Engineer: The target is a bacterial acyl carrier protein, with this sequence: MSSKETIRSFFGPELENNRVENGDSLLMAGIIDSLKMMDLITFLEKEFDVSIGDDELMPENFDSIEAIDAFILEKKAA

The starting antibody Fv, numbered sequentially along each chain, is: VH: QVQLVQSGSELKKPGASVRISCKASGYKSTGYLSNWVRQAPGQGLEWMGWIASVFQIPTYAQAFTGRFVFSLDTSVNTAYLQINSLEAGDTAVYYCARLRHGERIPMAYWGQGTLVTVSS VL: QSALTQPPSASGSPGQSVTISCTGTSSDIGGYDSVSWYQQHPGSAPKLIIYEVSKRPSGVPDRFSGSKSGNTASLTVSGLQAEDEADYYCSSLTSGNKIVFGGGTKLTVL

A model of the two together, with the target as the first chain:
Amino acid sequence: MSSKETIRSFFGPELENNRVENGDSLLMAGIIDSLKMMDLITFLEKEFDVSIGDDELMPENFDSIEAIDAFILEKKAA
Amino acid sequence: QVQLVQSGSELKKPGASVRISCKASGYKSTGYLSNWVRQAPGQGLEWMGWIASVFQIPTYAQAFTGRFVFSLDTSVNTAYLQINSLEAGDTAVYYCARLRHGERIPMAYWGQGTLVTVSS
Amino acid sequence: QSALTQPPSASGSPGQSVTISCTGTSSDIGGYDSVSWYQQHPGSAPKLIIYEVSKRPSGVPDRFSGSKSGNTASLTVSGLQAEDEADYYCSSLTSGNKIVFGGGTKLTVL
Repeated sequence: MSSKETIRSFFGPELENNRVENGDSLLMAGIIDSLKMMDLITFLEKEFDVSIGDDELMPENFDSIEAIDAFILEKKAA
Repeated sequence: QVQLVQSGSELKKPGASVRISCKASGYKSTGYLSNWVRQAPGQGLEWMGWIASVFQIPTYAQAFTGRFVFSLDTSVNTAYLQINSLEAGDTAVYYCARLRHGERIPMAYWGQGTLVTVSS
Repeated sequence: QSALTQPPSASGSPGQSVTISCTGTSSDIGGYDSVSWYQQHPGSAPKLIIYEVSKRPSGVPDRFSGSKSGNTASLTVSGLQAEDEADYYCSSLTSGNKIVFGGGTKLTVL
């Protein structure tokens, strides 16, 4: 699976049911809340073998599938 | 291991503001929720809301959507509760509490409480 | 508003068992497996003793047990000891990703 497909799999069918595209805001689409975001961070760290700092928890990094994918790519390149 | 230390008691007049701090140590989770819980004298526990470290987005219980402001300073692992336009009814002990990493919605770690007294 | 109803008091003798109820709705206890119980001694911060309905944190004795059926959660304290005398609060996740507490139960050990 591609990294975007892997990231989408965390959310399950809710993305398709709500027509959420990779560039759409997860918060504005009602897909993610504070609890689910915490689970997402744990999933990303485990799945991609990265460490995510508190200072990196910003909307530009996590509010869309595209943003998450780009953030993970940068973490792995560094 | 995990310790939440709150700022000291406050004596304030109506109309003033107060800011309570809650500094965490030994906490190893990246994503966390910092809860605030109020307990008026002789009363039960009242959940005020939480602020998530992710996007630093607060969620307030309905009774606390006005004069109460949650914030975080993640650089010093500290959560803040600001209460504006203090009223006598704000006299209470205010607790911070955090969930344990990987667990869903328990308040596993509690601060010692901060007494705020509002009197003329 | 408190959506969770607890009896205001409960009592038992040393060595007995006491069960404290916590009744909510399908929007909280009935809809989520997020019931927690907190013990509070006078002058102290609350302490988590049960989470996710029935799980005990490390260091909590196994004489504390939790369960739920429908919209009612229960905390059972068996083998009562003097130090169990405290206030007990239930809590649950509710709709809108919010938390509600019960009104609390004062447990007296006679």

Analyst: All structures and binding effects here are model predictions, and none is an experimental finding.

Engineer: With H: and L: marking the antibody's heavy and light chains, and target residues unprefixed, the first mutant is H:V54→W with H:R104→M. The CDR-H2 valine rests against M37 and L57, and the CDR-H3 arginine forms a salt bridge with D39. What's the predicted effect on binding?

Analyst: Negative, so the starting Fv remains the working design. No reliable bound structure emerges. Tryptophan may crowd the valine's space, and methionine cannot pair with an acid, but their effects can't be separated.

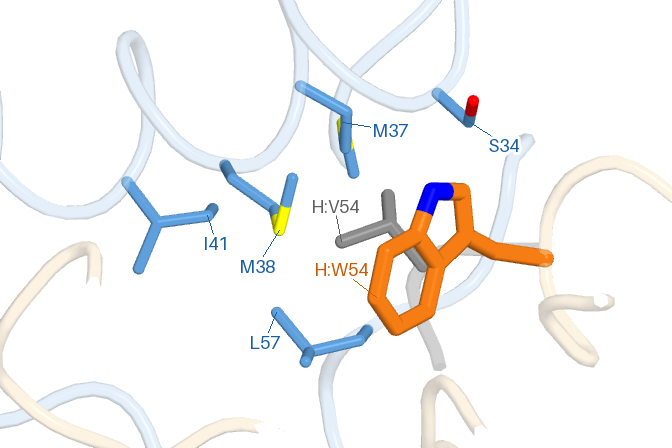
H:V54→W near M37 and L57, with the old side chain gray, the new one orange and target residues blue. Here and below, any dashes link polar atoms that lie close in one sampled model; the description keeps to bonds found in a majority of the models.

Engineer: Next is H:T30→V with L:L93→P. The CDR-H1 threonine contacts I41, I52, G53 and L57 and hydrogen-bonds to the I52 backbone, while the CDR-L3 leucine grazes L35. Is the target expected to be bound less tightly?

Analyst: Yes, less tightly, and the new contacts are uncertain. Valine lacks threonine's hydrogen-bonding hydroxyl, and proline may distort CDR-L3. Either could be responsible.

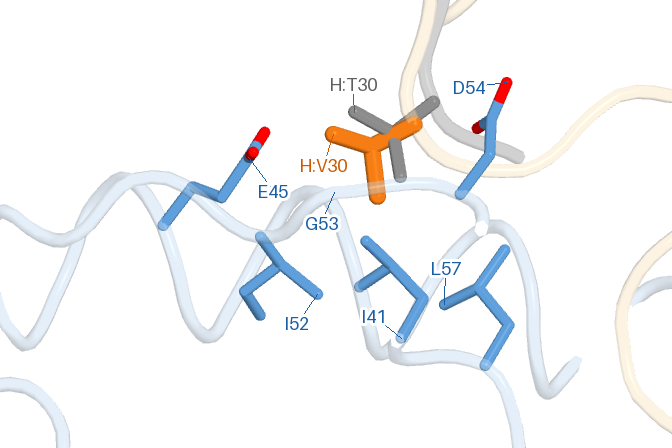
H:T30→V beside I41, I52, G53 and L57.

Engineer: Consider H:G31→R with H:I57→L. The CDR-H1 glycine only brushes M38 and D54, and the CDR-H2 isoleucine leans on L27. What verdict do the predictions give?

Analyst: Favourable; predicted binding goes up, and both mutations enter the working design. H:R31 lies against M38 and I41, forms a salt bridge with E45 and takes over the I52 backbone bond from H:T30, which now bonds to D54. H:L57 keeps L27, adds D33 and S34, and makes a backbone hydrogen bond to S34. Arginine's reach to an acid and leucine's different branching plausibly both help, though neither is isolated.

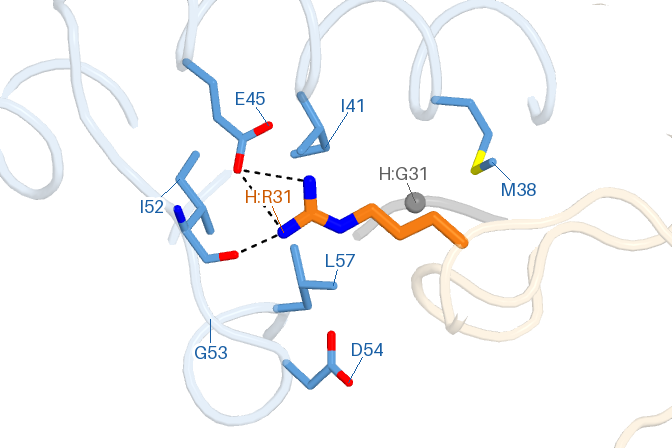
H:G31→R among M38, I41, E45, I52 and D54.

Engineer: H:Y32→M comes with H:F55→I. The CDR-H1 tyrosine hardly meets M38, whereas the CDR-H2 phenylalanine nestles against M37, L57, M58, P59 and F62. True or false: this pair strengthens predicted binding.

Analyst: False; it gets much weaker, with no dependable placement on the target. Isoleucine may cover that broad hydrophobic patch less well than a ring, although losing the tyrosine could also matter.

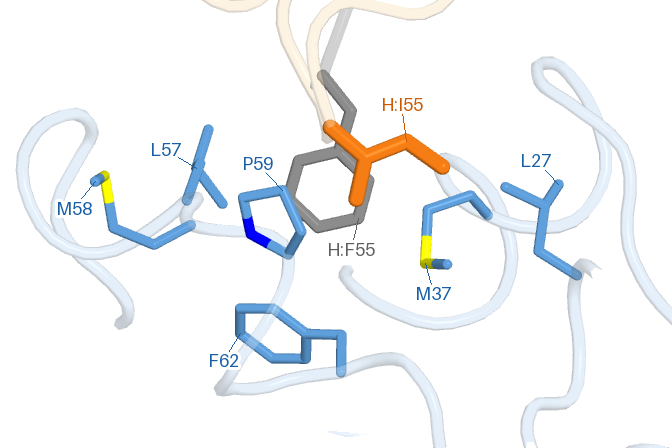
H:F55→I facing M37, L57, M58, P59 and F62.

Engineer: H:L57→T alone replaces the leucine touching L27, D33 and S34. What's the computed effect on binding?

Analyst: Strongly negative. The bound arrangement is unresolved, but threonine is shorter and more polar, so it probably makes a poor partner for the target's L27.

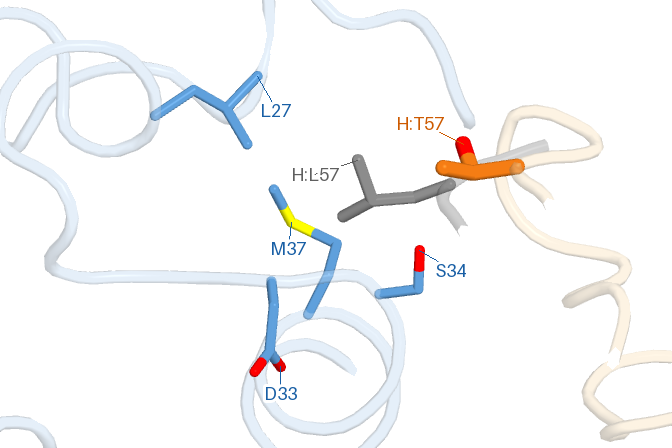
H:L57→T beside L27, D33 and S34.

Engineer: H:Y32→K and H:L57→F change the tyrosine skimming M38 and that same leucine by L27. Should we expect looser binding?

Analyst: Yes, far looser in the prediction, which gives no trustworthy complex. Phenylalanine is hydrophobic but may be too bulky here, while lysine puts a charge in place of a ring. The blame can't be divided.

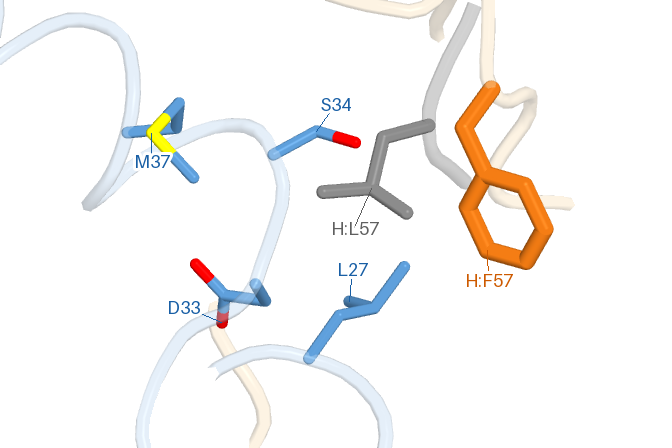
H:L57→F near L27, D33, S34 and M37.

Engineer: What verdict would you give H:Y32→A by itself, given the tyrosine's marginal contact with M38?

Analyst: Unfavourable; predicted binding drops sharply, and no clear docking remains. Target contacts don't explain this. The ring may support the shape of CDR-H1, so its loss could also have hurt the double mutants that replaced it.

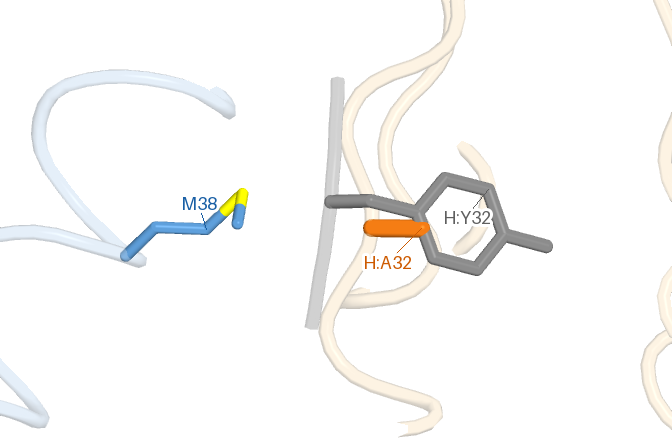
H:Y32→A next to M38.

Engineer: Now take H:L33→I with H:F55→W. The CDR-H1 leucine touches S34 and M38, and the phenylalanine covers the patch around M37 and F62. True or false: modelled binding improves.

Analyst: False; it gets weaker. H:I33 keeps M38 but trades S34 for L35. H:W55 adds D63 and hydrogen-bonds to the L57 backbone instead of packing against that residue. Elsewhere, H:A52 loses M38, H:L57 loses D33, and H:T59 loses a hydrogen bond to S34. Those losses may outweigh the gains, but either mutation could cause them.

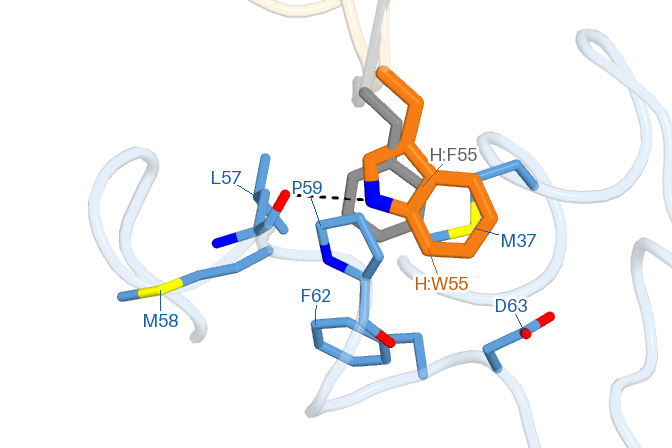
H:F55→W against M37, L57, F62 and D63.

Engineer: H:L57→Q swaps out the leucine lying along L27, D33 and S34. What does it do to predicted binding?

Analyst: Negative, and heavily so, leaving no credible geometry. Glutamine has more reach than threonine yet also fares badly, which suggests that this position needs hydrophobic character.

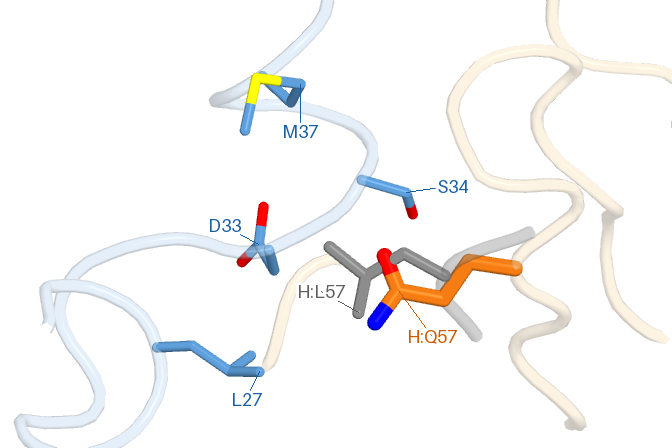
H:L57→Q alongside L27, D33 and S34.

Engineer: H:Y32→W accompanies H:L57→N, again altering the faint M38 contact and the packing at L27. Is the target predicted to be held less tightly?

Analyst: Yes, much less tightly, and the contacts can't be assigned. Asparagine resembles leucine in shape but is polar, fitting the earlier pattern. Whether tryptophan alone could stand in for H:Y32 stays unknown.

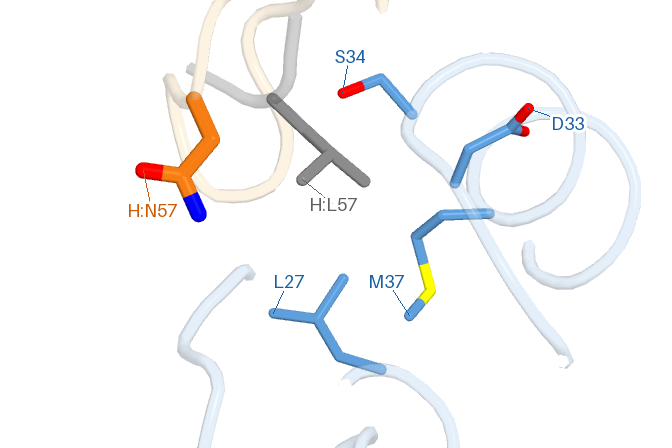
H:L57→N near L27, D33 and S34.

Engineer: H:F55→Q with H:R104→K changes the ring on the hydrophobic patch and the arginine paired with D39. What's the verdict?

Analyst: Unfavourable; computed binding falls steeply, without a settled structure. Glutamine likely suits the methionines, proline and phenylalanine there poorly. Lysine keeps the charge but has a shorter reach and different bonding geometry, so it may contribute too.

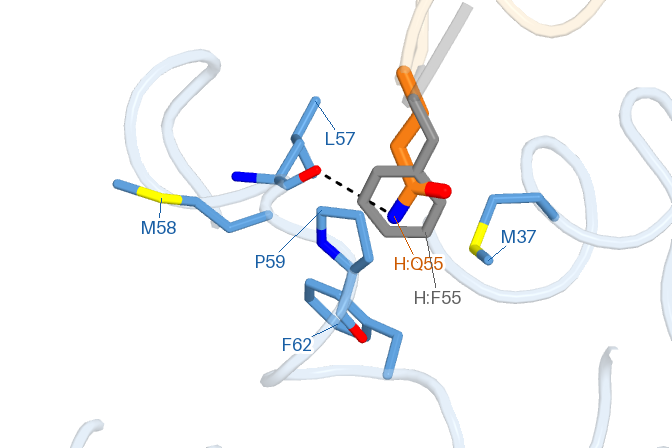
H:F55→Q opposite M37, M58, P59 and F62.

Engineer: H:L57→Q returns with L:G96→P, replacing the leucine at L27 and a CDR-L3 glycine that just reaches D33. True or false: together they strengthen predicted binding.

Analyst: False; it is far weaker than for the working design, and the placement is unreliable. Glutamine alone already gives a large loss, so proline offers no evident rescue, and its own effect is unclear.

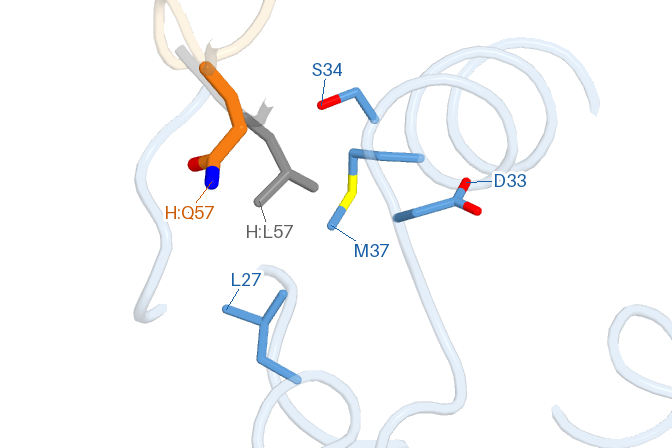
H:L57→Q with L27, D33, S34 and M37.

Engineer: H:A52→G removes a methyl group from a CDR-H2 residue that sits against S34 and M38. What's the modelled effect on binding?

Analyst: Positive, and it joins the working design. H:G52 only grazes S34, but H:R31 and H:V54 gain contact with the target's L57, and H:L33 gains L35. In exchange, H:V54 loses M38, H:L57 loses D33, and H:T59 loses its S34 bond. The extra room or backbone freedom probably lets neighbouring residues settle more favourably.

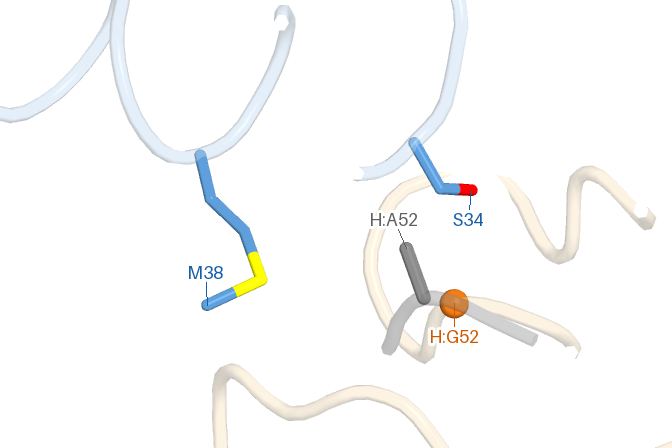
H:A52→G beside S34 and M38.

Engineer: Next comes H:L33→M with H:W50→F. The leucine now contacts S34, L35 and M38, and the CDR-H2 tryptophan rests on L35. Is binding expected to loosen?

Analyst: Yes, the predicted loss is large. Both new residues keep the same partners, and H:I105 in CDR-H3 loses L35, which hardly explains so big a drop. A smaller ring and a more flexible chain may enclose L35 less snugly.

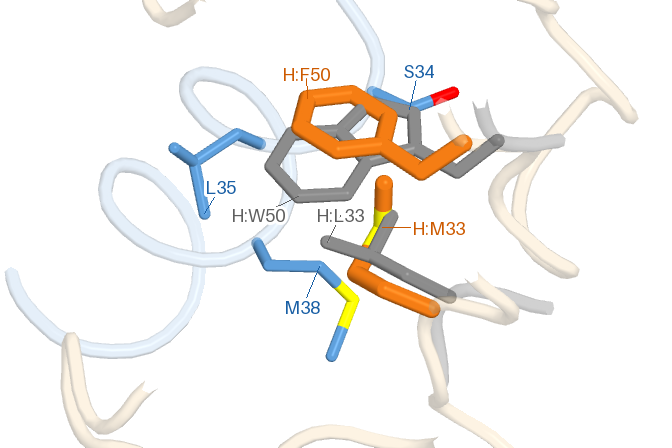
H:L33→M and H:W50→F around S34, L35 and M38.

Engineer: H:L33→F with H:F55→H changes that leucine on the S34 to M38 stretch of helix, plus the ring over M37 and F62. Your verdict?

Analyst: Unfavourable; predicted binding goes far down, with no convincing bound structure. Phenylalanine might crowd the helix, and histidine, though aromatic, may be too small and polar for the patch.

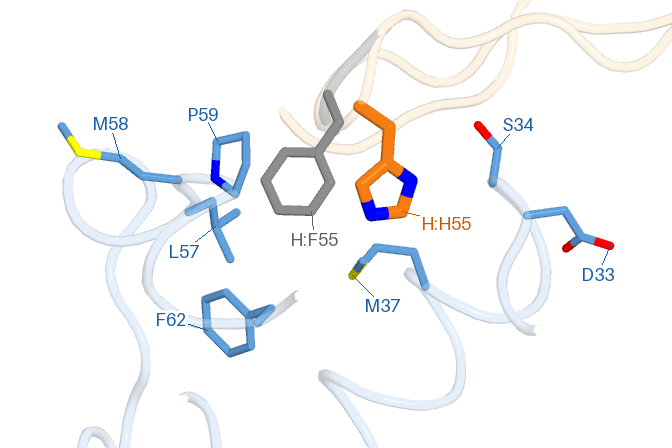
H:F55→H laid onto the earlier design's pose, near M37, M58, P59 and F62.

Engineer: H:F55→W now comes with H:L99→V. The phenylalanine contacts M37, L57, M58, P59 and F62, while the CDR-H3 leucine scarcely reaches M38. True or false: this strengthens binding in the model.

Analyst: True, predicted binding improves, and the working design takes both. H:W55 covers M37, M58, P59, F62 and D63 and hydrogen-bonds to the L57 backbone. H:V99 has no consistent target contact, and H:L57 regains D33. An indole offers both a broad surface and a hydrogen-bond donor, which seems apt here. However, it makes the same contacts in the poorer mutant with H:L33→I, so the surrounding residues, possibly including H:V99, appear to matter.

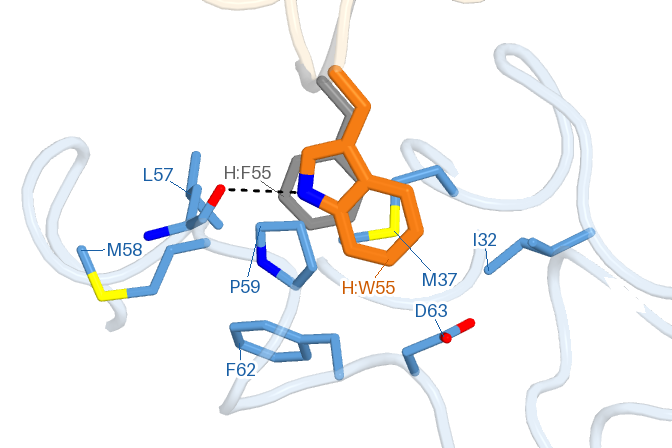
H:F55→W among M37, L57, M58, P59, F62 and D63.

Engineer: H:L33→R with H:W55→F replaces the leucine on S34 and M38 and the tryptophan bonded to the L57 backbone. What's the predicted effect on binding?

Analyst: Strongly negative. H:R33 touches S34 and L35 but leaves M38, and H:F55 returns to the patch without the hydrogen bond or D63. H:G52 and H:L57 lose backbone bonds to S34, although H:W50 gains a bond to it. A charge beside the hydrophobic helix face is a plausible cause, but the ring change may share the cost.

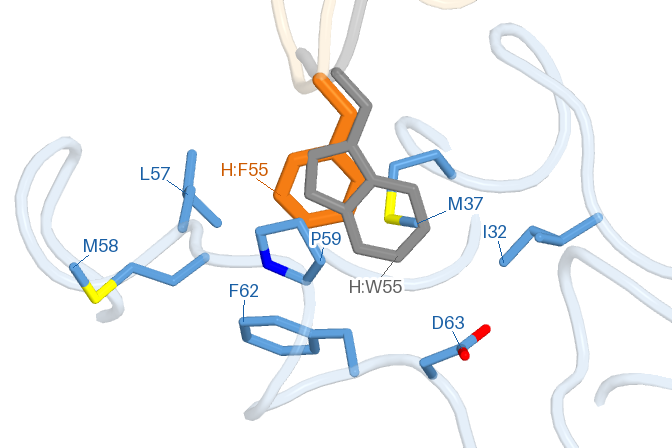
H:W55→F near M37, L57, F62 and D63.

Engineer: Which design comes out best overall?

Analyst: The one carrying H:G31→R, H:A52→G, H:F55→W, H:I57→L and H:L99→V. It has a confidently modelled interface and is predicted to bind far better than the start. Its sequence is: VH: QVQLVQSGSELKKPGASVRISCKASGYKSTRYLSNWVRQAPGQGLEWMGWIGSVWQLPTYAQAFTGRFVFSLDTSVNTAYLQINSLEAGDTAVYYCARVRHGERIPMAYWGQGTLVTVSS VL: QSALTQPPSASGSPGQSVTISCTGTSSDIGGYDSVSWYQQHPGSAPKLIIYEVSKRPSGVPDRFSGSKSGNTASLTVSGLQAEDEADYYCSSLTSGNKIVFGGGTKLTVL

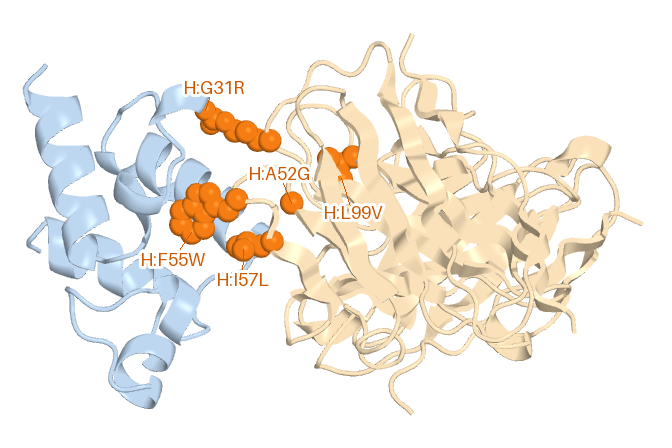
The final complex, with the target pale blue, the antibody pale orange and side chains that differ from the start as orange spheres.

Engineer: So what does this target want from a binder?

Analyst: The predictions favour a closely fitted hydrophobic centre flanked by positive charges. They prefer a large aromatic at H:55 over M37, M58, P59 and F62, leucine at H:57 against L27, and glycine at H:52 beside S34. H:L33, H:W50, H:V54 and H:I105 cover the helix from S34 to M38, helped at L35 by L:L93 and L:N97. Around them, H:R31 pairs with E45 and D54, H:R104 pairs with D39, and H:T30 and L:N97 hydrogen-bond to D54 and D33, respectively.

The clearest things to avoid are polar side chains at H:57 and stripping the ring from H:Y32, despite its slight contact. Replacing H:L33, H:W50 or H:R104, or putting a smaller or more polar residue at H:55, also looks unfavourable, though that evidence comes only from paired mutations.